Nanobody mutations at a proline-centered site on a bacterial DUF4242 protein

A proline, set in a loop just beyond a helix, lies amid the site considered here, on a bacterial DUF4242 domain-containing protein. Nonpolar side chains surround it, with charged residues toward the margins. The binder is a nanobody, numbered sequentially along its chain rather than by an antibody convention. All structures and binding effects described here are computed, and none is measured.

Target sequence: MPTFMIVRDIPGASAMTEEQASQTVAMSEGTLTAMRGEGKDIAQERSFVVGDNIFCVYNASSAELIHEHSKRTGIPLTSVREVAGEIQHDTSGY

Starting nanobody: QVQLVETGGGLVQPGGSLRLSCAASGFDFDLSMFGWARQVPGKGLEWVSYIFGNGVTLYQDSVKGRFTISRDNAKSTVYLQMNSLKPEDTAVYYCATAYYDDEDGKWKKSWGQGTQVTVSS

In silico complex, binder last:
Amino acid sequence: MPTFMIVRDIPGASAMTEEQASQTVAMSEGTLTAMRGEGKDIAQERSFVVGDNIFCVYNASSAELIHEHSKRTGIPLTSVREVAGEIQHDTSGY
Amino acid sequence: QVQLVETGGGLVQPGGSLRLSCAASGFDFDLSMFGWARQVPGKGLEWVSYIFGNGVTLYQDSVKGRFTISRDNAKSTVYLQMNSLKPEDTAVYYCATAYYDDEDGKWKKSWGQGTQVTVSS
């Protein structure tokens, strides 16, 4: 299943309280759960909040599902790009 | 045609209150994220507050506890209630939105024309 890098420009993203973040996460995952119940292959893998940006890694059968999730949640996205690959270092001796 | 129209600015004494309104049209209001930004004289544009479609709100530290963002989906309007106003709150306040454009399949941004808020004795 393809992997996508999503960038969201959300001013104030790093200022969210734990409670606010949890509420937004629950709404986002609830939407993903509903989409999977409709037979759509989409899942969140990881997300990182960096300053006023949120970088999300999703697995989905198409970029169109990423856009559908964004529309249904009202959480904007700036870009969606398919991940060409992952580079992993061996840091087990660190 | 996407439009954001701000009203409610004016002159107010320190400690006073104002309520800004932003009437939105031309897009799906319910699914859109809204914010207020301000242009302070001699400084750049800064974000003041945001409200998401699910009702979650964010505030800049300097306005927490004094300003409240809200939305009325039935009226397609966003509000900024500004209490305990200070001279440093003097700025042009802009309503902004991120909305989904169905024809382009993209999120787009739009800004209002701005409304002046002046806090002075």

Initially, the nanobody's CDR1 and CDR3 meet target Pro76 and Lys71, while CDR2 lies against target Ile10, Pro11, Met16, Gln20 and Met27. Every mutation is in the nanobody, and each trial is compared with the parent sequence, the best design up to that point.

Trial 1. Gly105Tyr, in CDR3, leaves the calculation indifferent. The glycine only grazes target His67, and the tyrosine finds no lasting partner, so the added ring appears to contribute nothing. The parent sequence is retained.

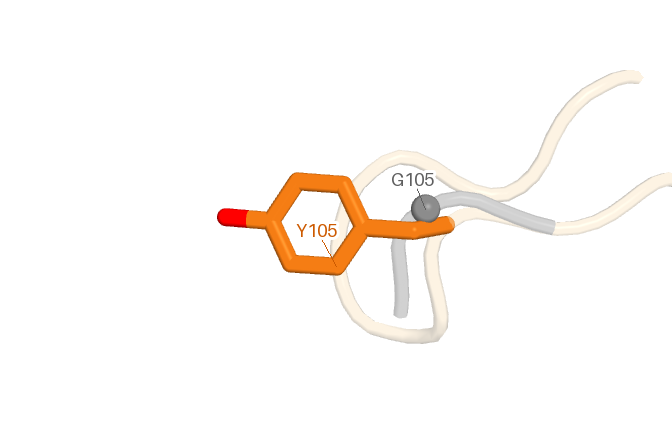
Gly105Tyr, with no target residue near enough to draw; close-ups show old side chains in gray, new ones in orange and target residues in blue. Throughout, dashed lines are the polar contacts of just the one model drawn; a bond that most other predictions lack is treated as absent in the text.

Trial 2. Thr57Ala/Lys109Arg is favored by the calculation. In CDR2, position 57 keeps its hydrogen bond to target Gln20, which uses the nanobody backbone and needs no threonine. In CDR3, the lysine's salt bridge to target Asp9 gives way to an arginine hydrogen bond with that residue's backbone. Nanobody Leu31 also loses its hold on target Lys71. These contacts do not clearly explain the gain or assign it to either mutation. Both enter the parent sequence.

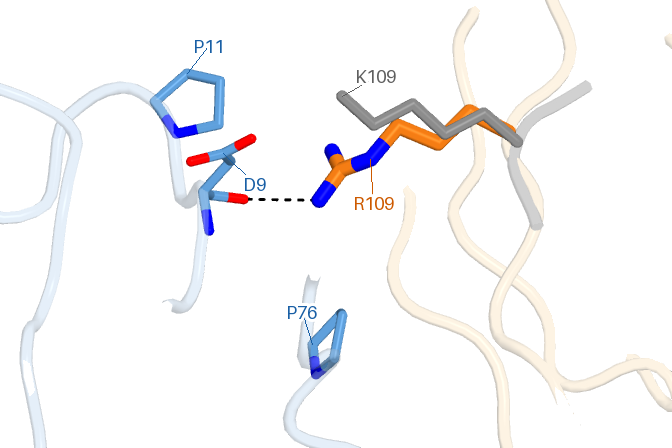
Lys109Arg beside target Asp9, Pro11 and Pro76.

Trial 3. The calculation strongly favors Asn54Phe. This CDR2 asparagine rests against target Met27 alone, whereas the phenylalanine also reaches Thr24 and Ile75, spanning a helix and the proline's loop. A broad nonpolar ring probably covers this largely hydrophobic patch better than a small amide can. Nanobody Leu58 additionally gains contact with target Gly12, and Phe54 is carried forward.

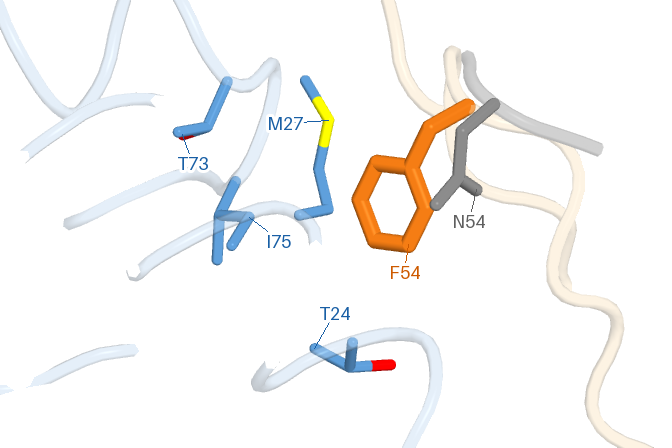
Asn54Phe among target Thr24, Met27, Thr73 and Ile75.

Trial 4. Gly105Thr/Arg109Lys is disfavored. Threonine, like glycine, merely brushes target His67, while the lysine fails to keep the arginine's hydrogen bond and close contact with target Asp9. Elsewhere, nanobody Tyr50 and Phe52 gain contacts and Met33 loses one. Weaker engagement of Asp9 may be responsible, although the two mutations are not separated. Neither is kept.

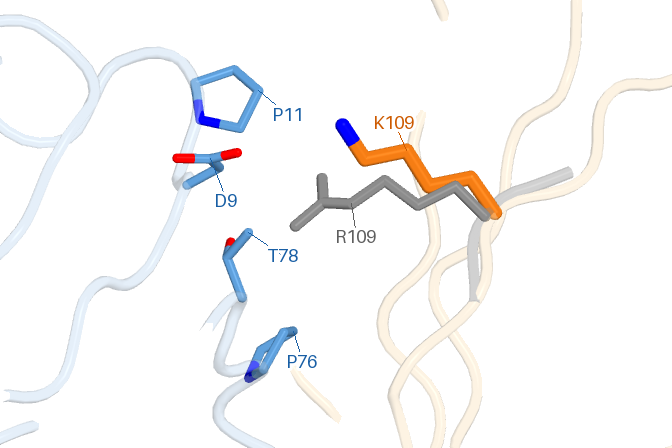
Arg109Lys near target Asp9, Pro11, Pro76 and Thr78.

Trial 5. With Leu31Lys/Met33Ala/Gly53Ala, the design is favored over the parent sequence. In CDR1, Lys31 replaces a glancing leucine contact with a hydrogen bond to the backbone of target Arg72, and Ala33 stays against Pro76 while giving up the methionine's contact with Ile10. Nanobody Tyr50 now meets Ile10. In CDR2, Ala53 settles against target Gly74, where the glycine had no stable contact, and in CDR3, Arg109 gains a salt bridge to target Asp9. Small side chains may let the surfaces fit more closely, but credit belongs to the set, and all three mutations are adopted.

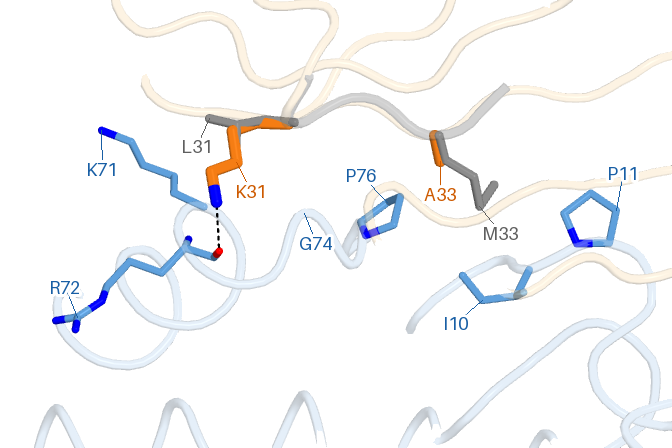
Leu31Lys and Met33Ala with target Ile10, Pro11, Lys71, Arg72, Gly74 and Pro76.

Trial 6. Asp102Trp, in CDR3, is neither favored nor disfavored. The aspartate's salt bridge to target Lys71 is exchanged for contact between the indole and that lysine, and nanobody Arg109 loses its hydrogen bond to the target backbone. Lysine offers both a charged tip and a hydrocarbon stem, which may explain why such different partners serve equally. Asp102 stays.

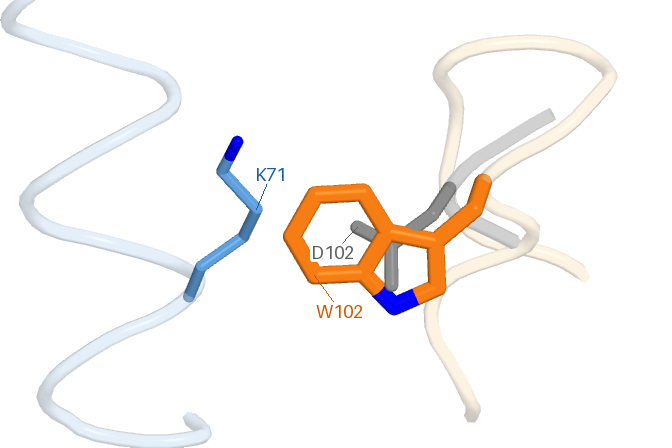
Asp102Trp next to target Lys71.

Trial 7. Lys31Asn/Tyr100Glu/Trp107Ile is strongly disfavored by the calculation. Asn31 loses the hydrogen bond to target Arg72. In CDR3, Glu100 replaces the tyrosine's contact with target Lys71 by a salt bridge and also bonds to His67, but nanobody Asp102 loses its own bridge to Lys71. Trp107 hydrogen-bonds to target Ser70 and covers the loop from Gly74 to Leu77, whereas isoleucine reaches only Leu77. Nanobody Ala33 and Ala98 also leave Pro76, although Phe52 gains it. The new polar contacts seem unable to offset these losses, and the variant is discarded.

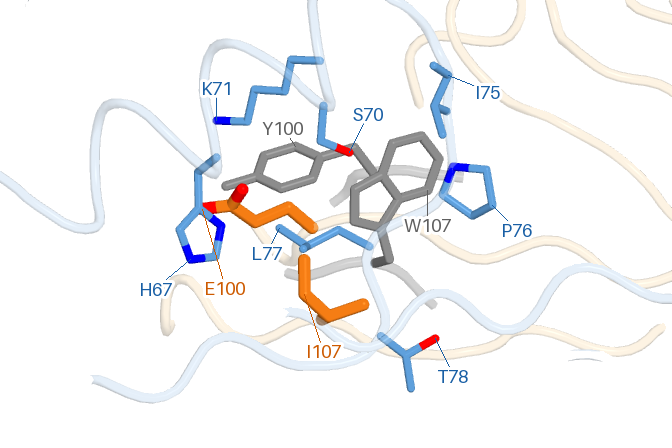
Trp107Ile and Tyr100Glu with target His67, Ser70, Lys71 and Ile75 through Thr78.

Trial 8. For Ala57Tyr/Trp107His/Arg109His, the calculation is strongly unfavorable. Tyr57 preserves the backbone hydrogen bond to target Gln20. His107 still bonds to Ser70 and touches Pro76, but its smaller ring misses Gly74, Ile75 and Leu77. His109 gives up Asp9 and only skims Thr78. Either histidine could be costly, and keeping the Ser70 bond does not rescue the combination. The parent sequence stands.

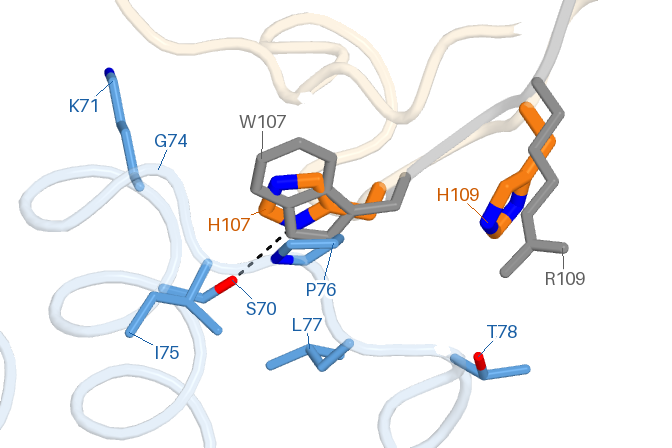
Trp107His and Arg109His with target Ser70, Lys71 and Gly74 through Thr78.

Trial 9. Phe54Tyr makes no appreciable difference to the calculation. The ring keeps its place against target Thr24, Met27 and Ile75, and the hydroxyl adds a hydrogen bond to Thr24. That bond may only repay the cost of taking the hydroxyl out of water. Phe54 remains.

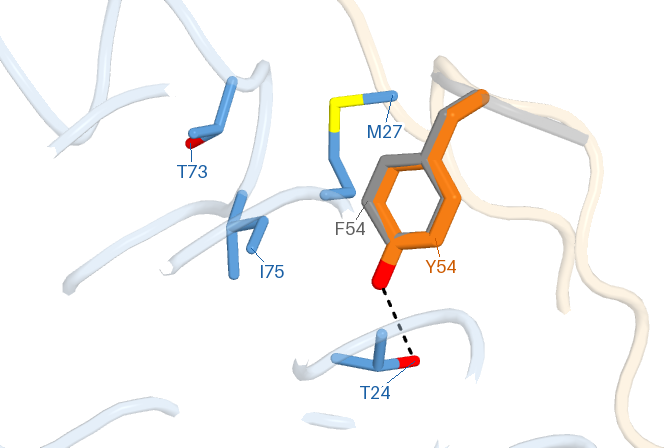
Phe54Tyr among target Thr24, Met27, Thr73 and Ile75.

Trial 10. The calculation weighs heavily against Phe54Leu/Asp102Ile/Arg109Asn. Leu54 retains only target Met27, as the original asparagine did, which suggests that hydrophobicity without the ring's reach is insufficient. Ile102 and Asn109 form no persistent contacts, removing the salt bridges to target Lys71 and Asp9. The penalty cannot be divided among these losses, and none of the mutations is retained.

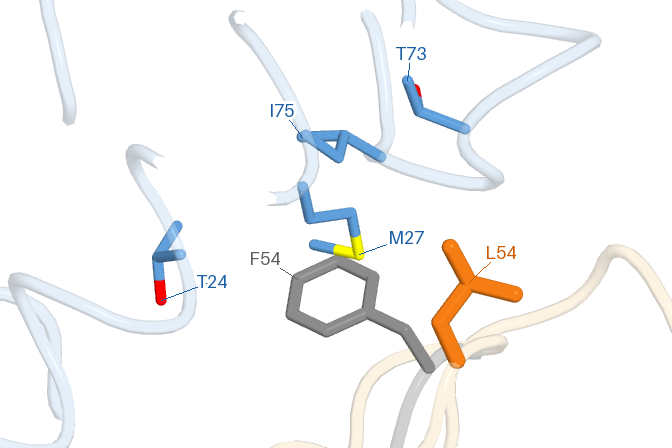
Phe54Leu among target Thr24, Met27, Thr73 and Ile75.

Trial 11. Trp107Ile on its own is strongly disfavored. Contact with target Ser70, Gly74, Ile75 and Pro76 disappears, leaving Leu77. Nanobody Ala98 also loses Pro76 and Arg109 loses its bond to the target backbone, while Tyr100 gains His67. This mutation therefore suffices for a penalty like that of trial 7. The flat indole probably both covers the loop and steadies its CDR3 neighbors, which a compact branched chain cannot do. Trp107 is kept.

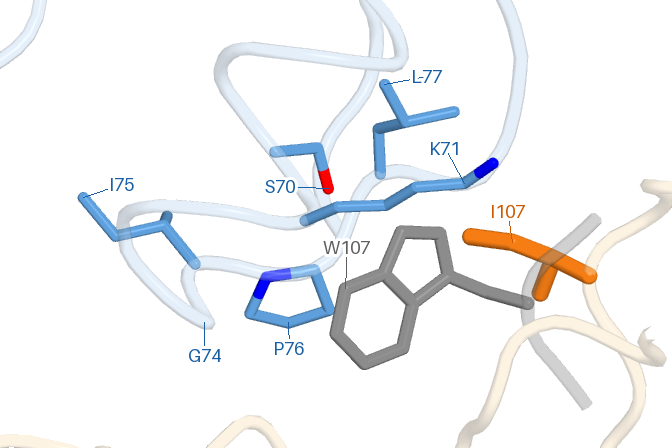
Trp107Ile against target Ser70, Lys71 and Gly74 through Leu77.

Trial 12. Tyr100Arg/Arg109Pro falls far below the parent sequence in the calculation. Arg100 still lies against target Lys71 but brings like charges together, and the salt bridge from nanobody Asp102 is lost. Pro109 abandons target Asp9 and may distort the CDR3 backbone, consistent with Ala33 and Ala98 both leaving target Pro76. Either mutation could be responsible, and both are dropped.

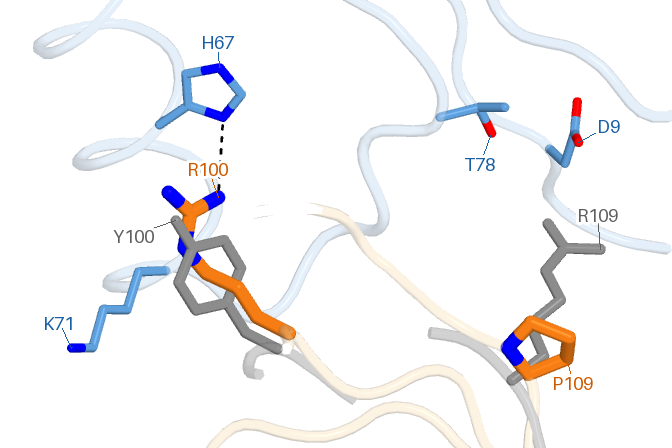
Tyr100Arg and Arg109Pro with target Asp9, His67, Lys71 and Thr78.

Trial 13. The calculation shows no preference between Tyr50Phe/Tyr59Phe/Arg109Lys and the parent sequence, which is retained. In CDR2, Phe50 meets target Ile10 and Pro11 just as tyrosine does, and position 59 loses only a faint contact with Ala15, so both hydroxyls appear dispensable. Lys109 lacks the arginine's backbone bond but, unlike in trial 4, forms the salt bridge to target Asp9. Lysine thus seems acceptable where that pairing survives.

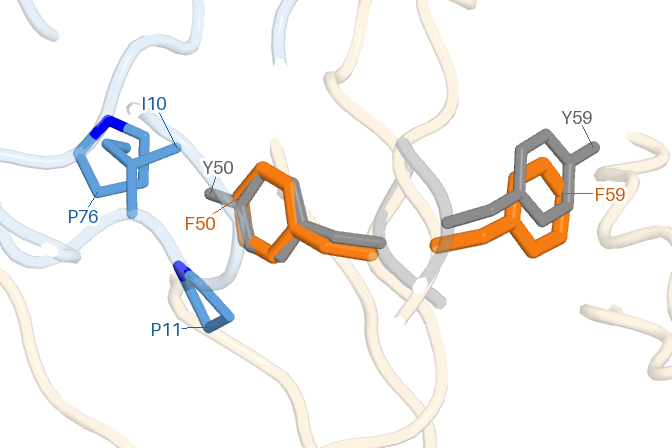
Tyr50Phe and Tyr59Phe with target Ile10, Pro11 and Pro76.

Trial 14. Tyr50Val/Tyr100Glu/Trp107Val is heavily disfavored and is set aside. No reliable binding arrangement emerges, so new contacts cannot be described. The mutations remove aromatic rings from target Ile10 and Pro11, from Lys71 and from the Pro76 loop together. Given trial 11, losing the tryptophan is a likely contributor.

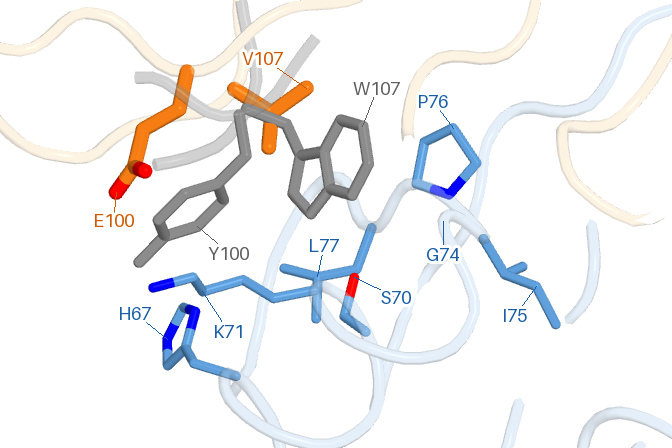
Trp107Val and Tyr100Glu, laid onto the earlier design's pose, with target His67, Ser70, Lys71 and Gly74 through Leu77.

Trial 15. The calculation strongly disfavors Phe52Glu/Ala53Pro/Ala98His. In CDR2, Glu52 trades the ring's contact with target Ile10 for a hydrogen bond to Thr24. Pro53 still touches target Gly74, and His98 in CDR3 still touches Pro76. However, nanobody Ala33 loses Pro76, framework Trp47 loses Gly12, and Arg109 loses its backbone bond to Asp9. A charge in nonpolar surroundings or crowding at the alanine positions could account for this, and the parent sequence is unchanged.

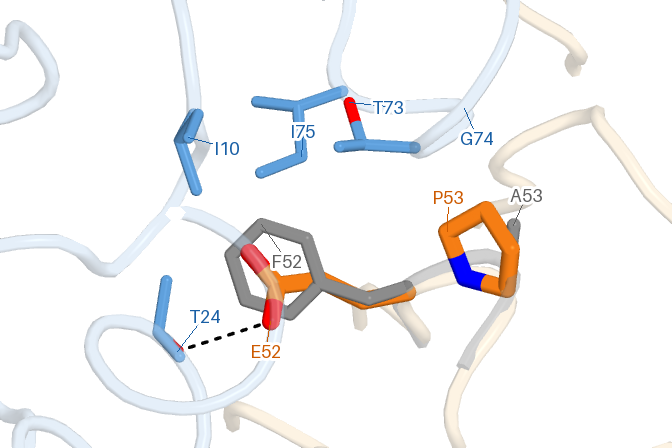
Phe52Glu and Ala53Pro with target Ile10, Thr24, Thr73, Gly74 and Ile75.

Trial 16. Lys31Gln is neutral in the calculation. The hydrogen bond to target Arg72 gives way to fleeting contacts with Lys71 and Gly74, and nanobody Arg109 loses its salt bridge to Asp9. Neither interaction therefore appears essential by itself. Lys31 is retained.

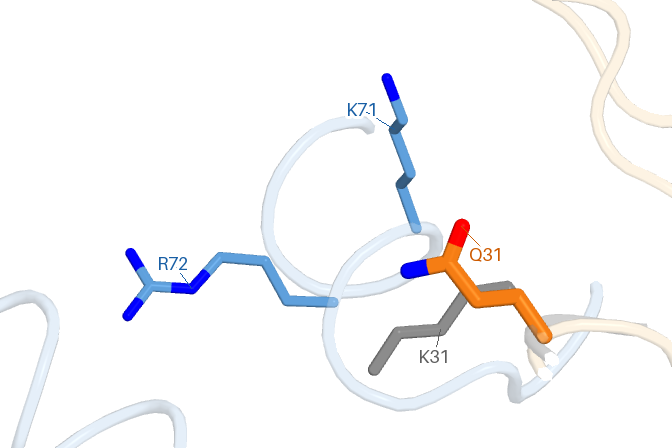
Lys31Gln near target Lys71 and Arg72.

Trial 17. Phe54Tyr/Leu58Ser is disfavored by the calculation and is not adopted. Tyr54 repeats the contacts it makes in trial 9, where it is neutral, which points to the serine. Leu58, in CDR2, fits against target Gly12 and Met16, whereas Ser58 only skirts these residues, Pro11 and Gln20. A short polar side chain probably leaves the methionine poorly covered.

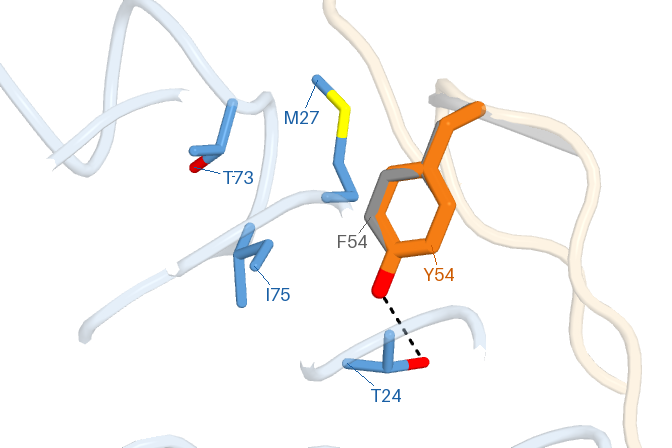
Phe54Tyr beside target Thr24, Met27, Thr73 and Ile75.

The best design overall is that of trial 5, carrying Leu31Lys/Met33Ala/Gly53Ala/Asn54Phe/Thr57Ala/Lys109Arg. It is strongly favored over the starting nanobody, and its interface is predicted with confidence.

Final nanobody: QVQLVETGGGLVQPGGSLRLSCAASGFDFDKSAFGWARQVPGKGLEWVSYIFAFGVALYQDSVKGRFTISRDNAKSTVYLQMNSLKPEDTAVYYCATAYYDDEDGKWKRSWGQGTQVTVSS

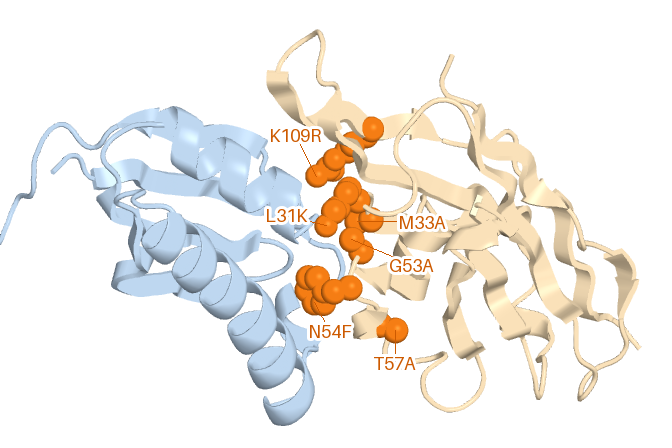
The final complex, with the target in pale blue, the nanobody in pale orange and side chains that differ from the start as orange spheres.

Against this target, the predictions favor broad aromatic coverage at two nanobody positions: tryptophan at 107, across target Ser70 and the Pro76 loop, and phenylalanine or tyrosine at 54, against target Thr24, Met27 and Ile75. They also support leucine at 58, beside target Met16. Evidence from combined mutations suggests keeping rings at 50 and 52 near target Ile10, tyrosine at 100 against Lys71, alanines at 33, 53 and 98 along the loop, and arginine or lysine at 109 facing Asp9. Positions 31, 102 and 105 tolerate some variation. The changes to avoid are shrinking the principal nonpolar side chains and trading their coverage for polar bonds, since none of the variants that do so matches the parent sequence in predicted binding.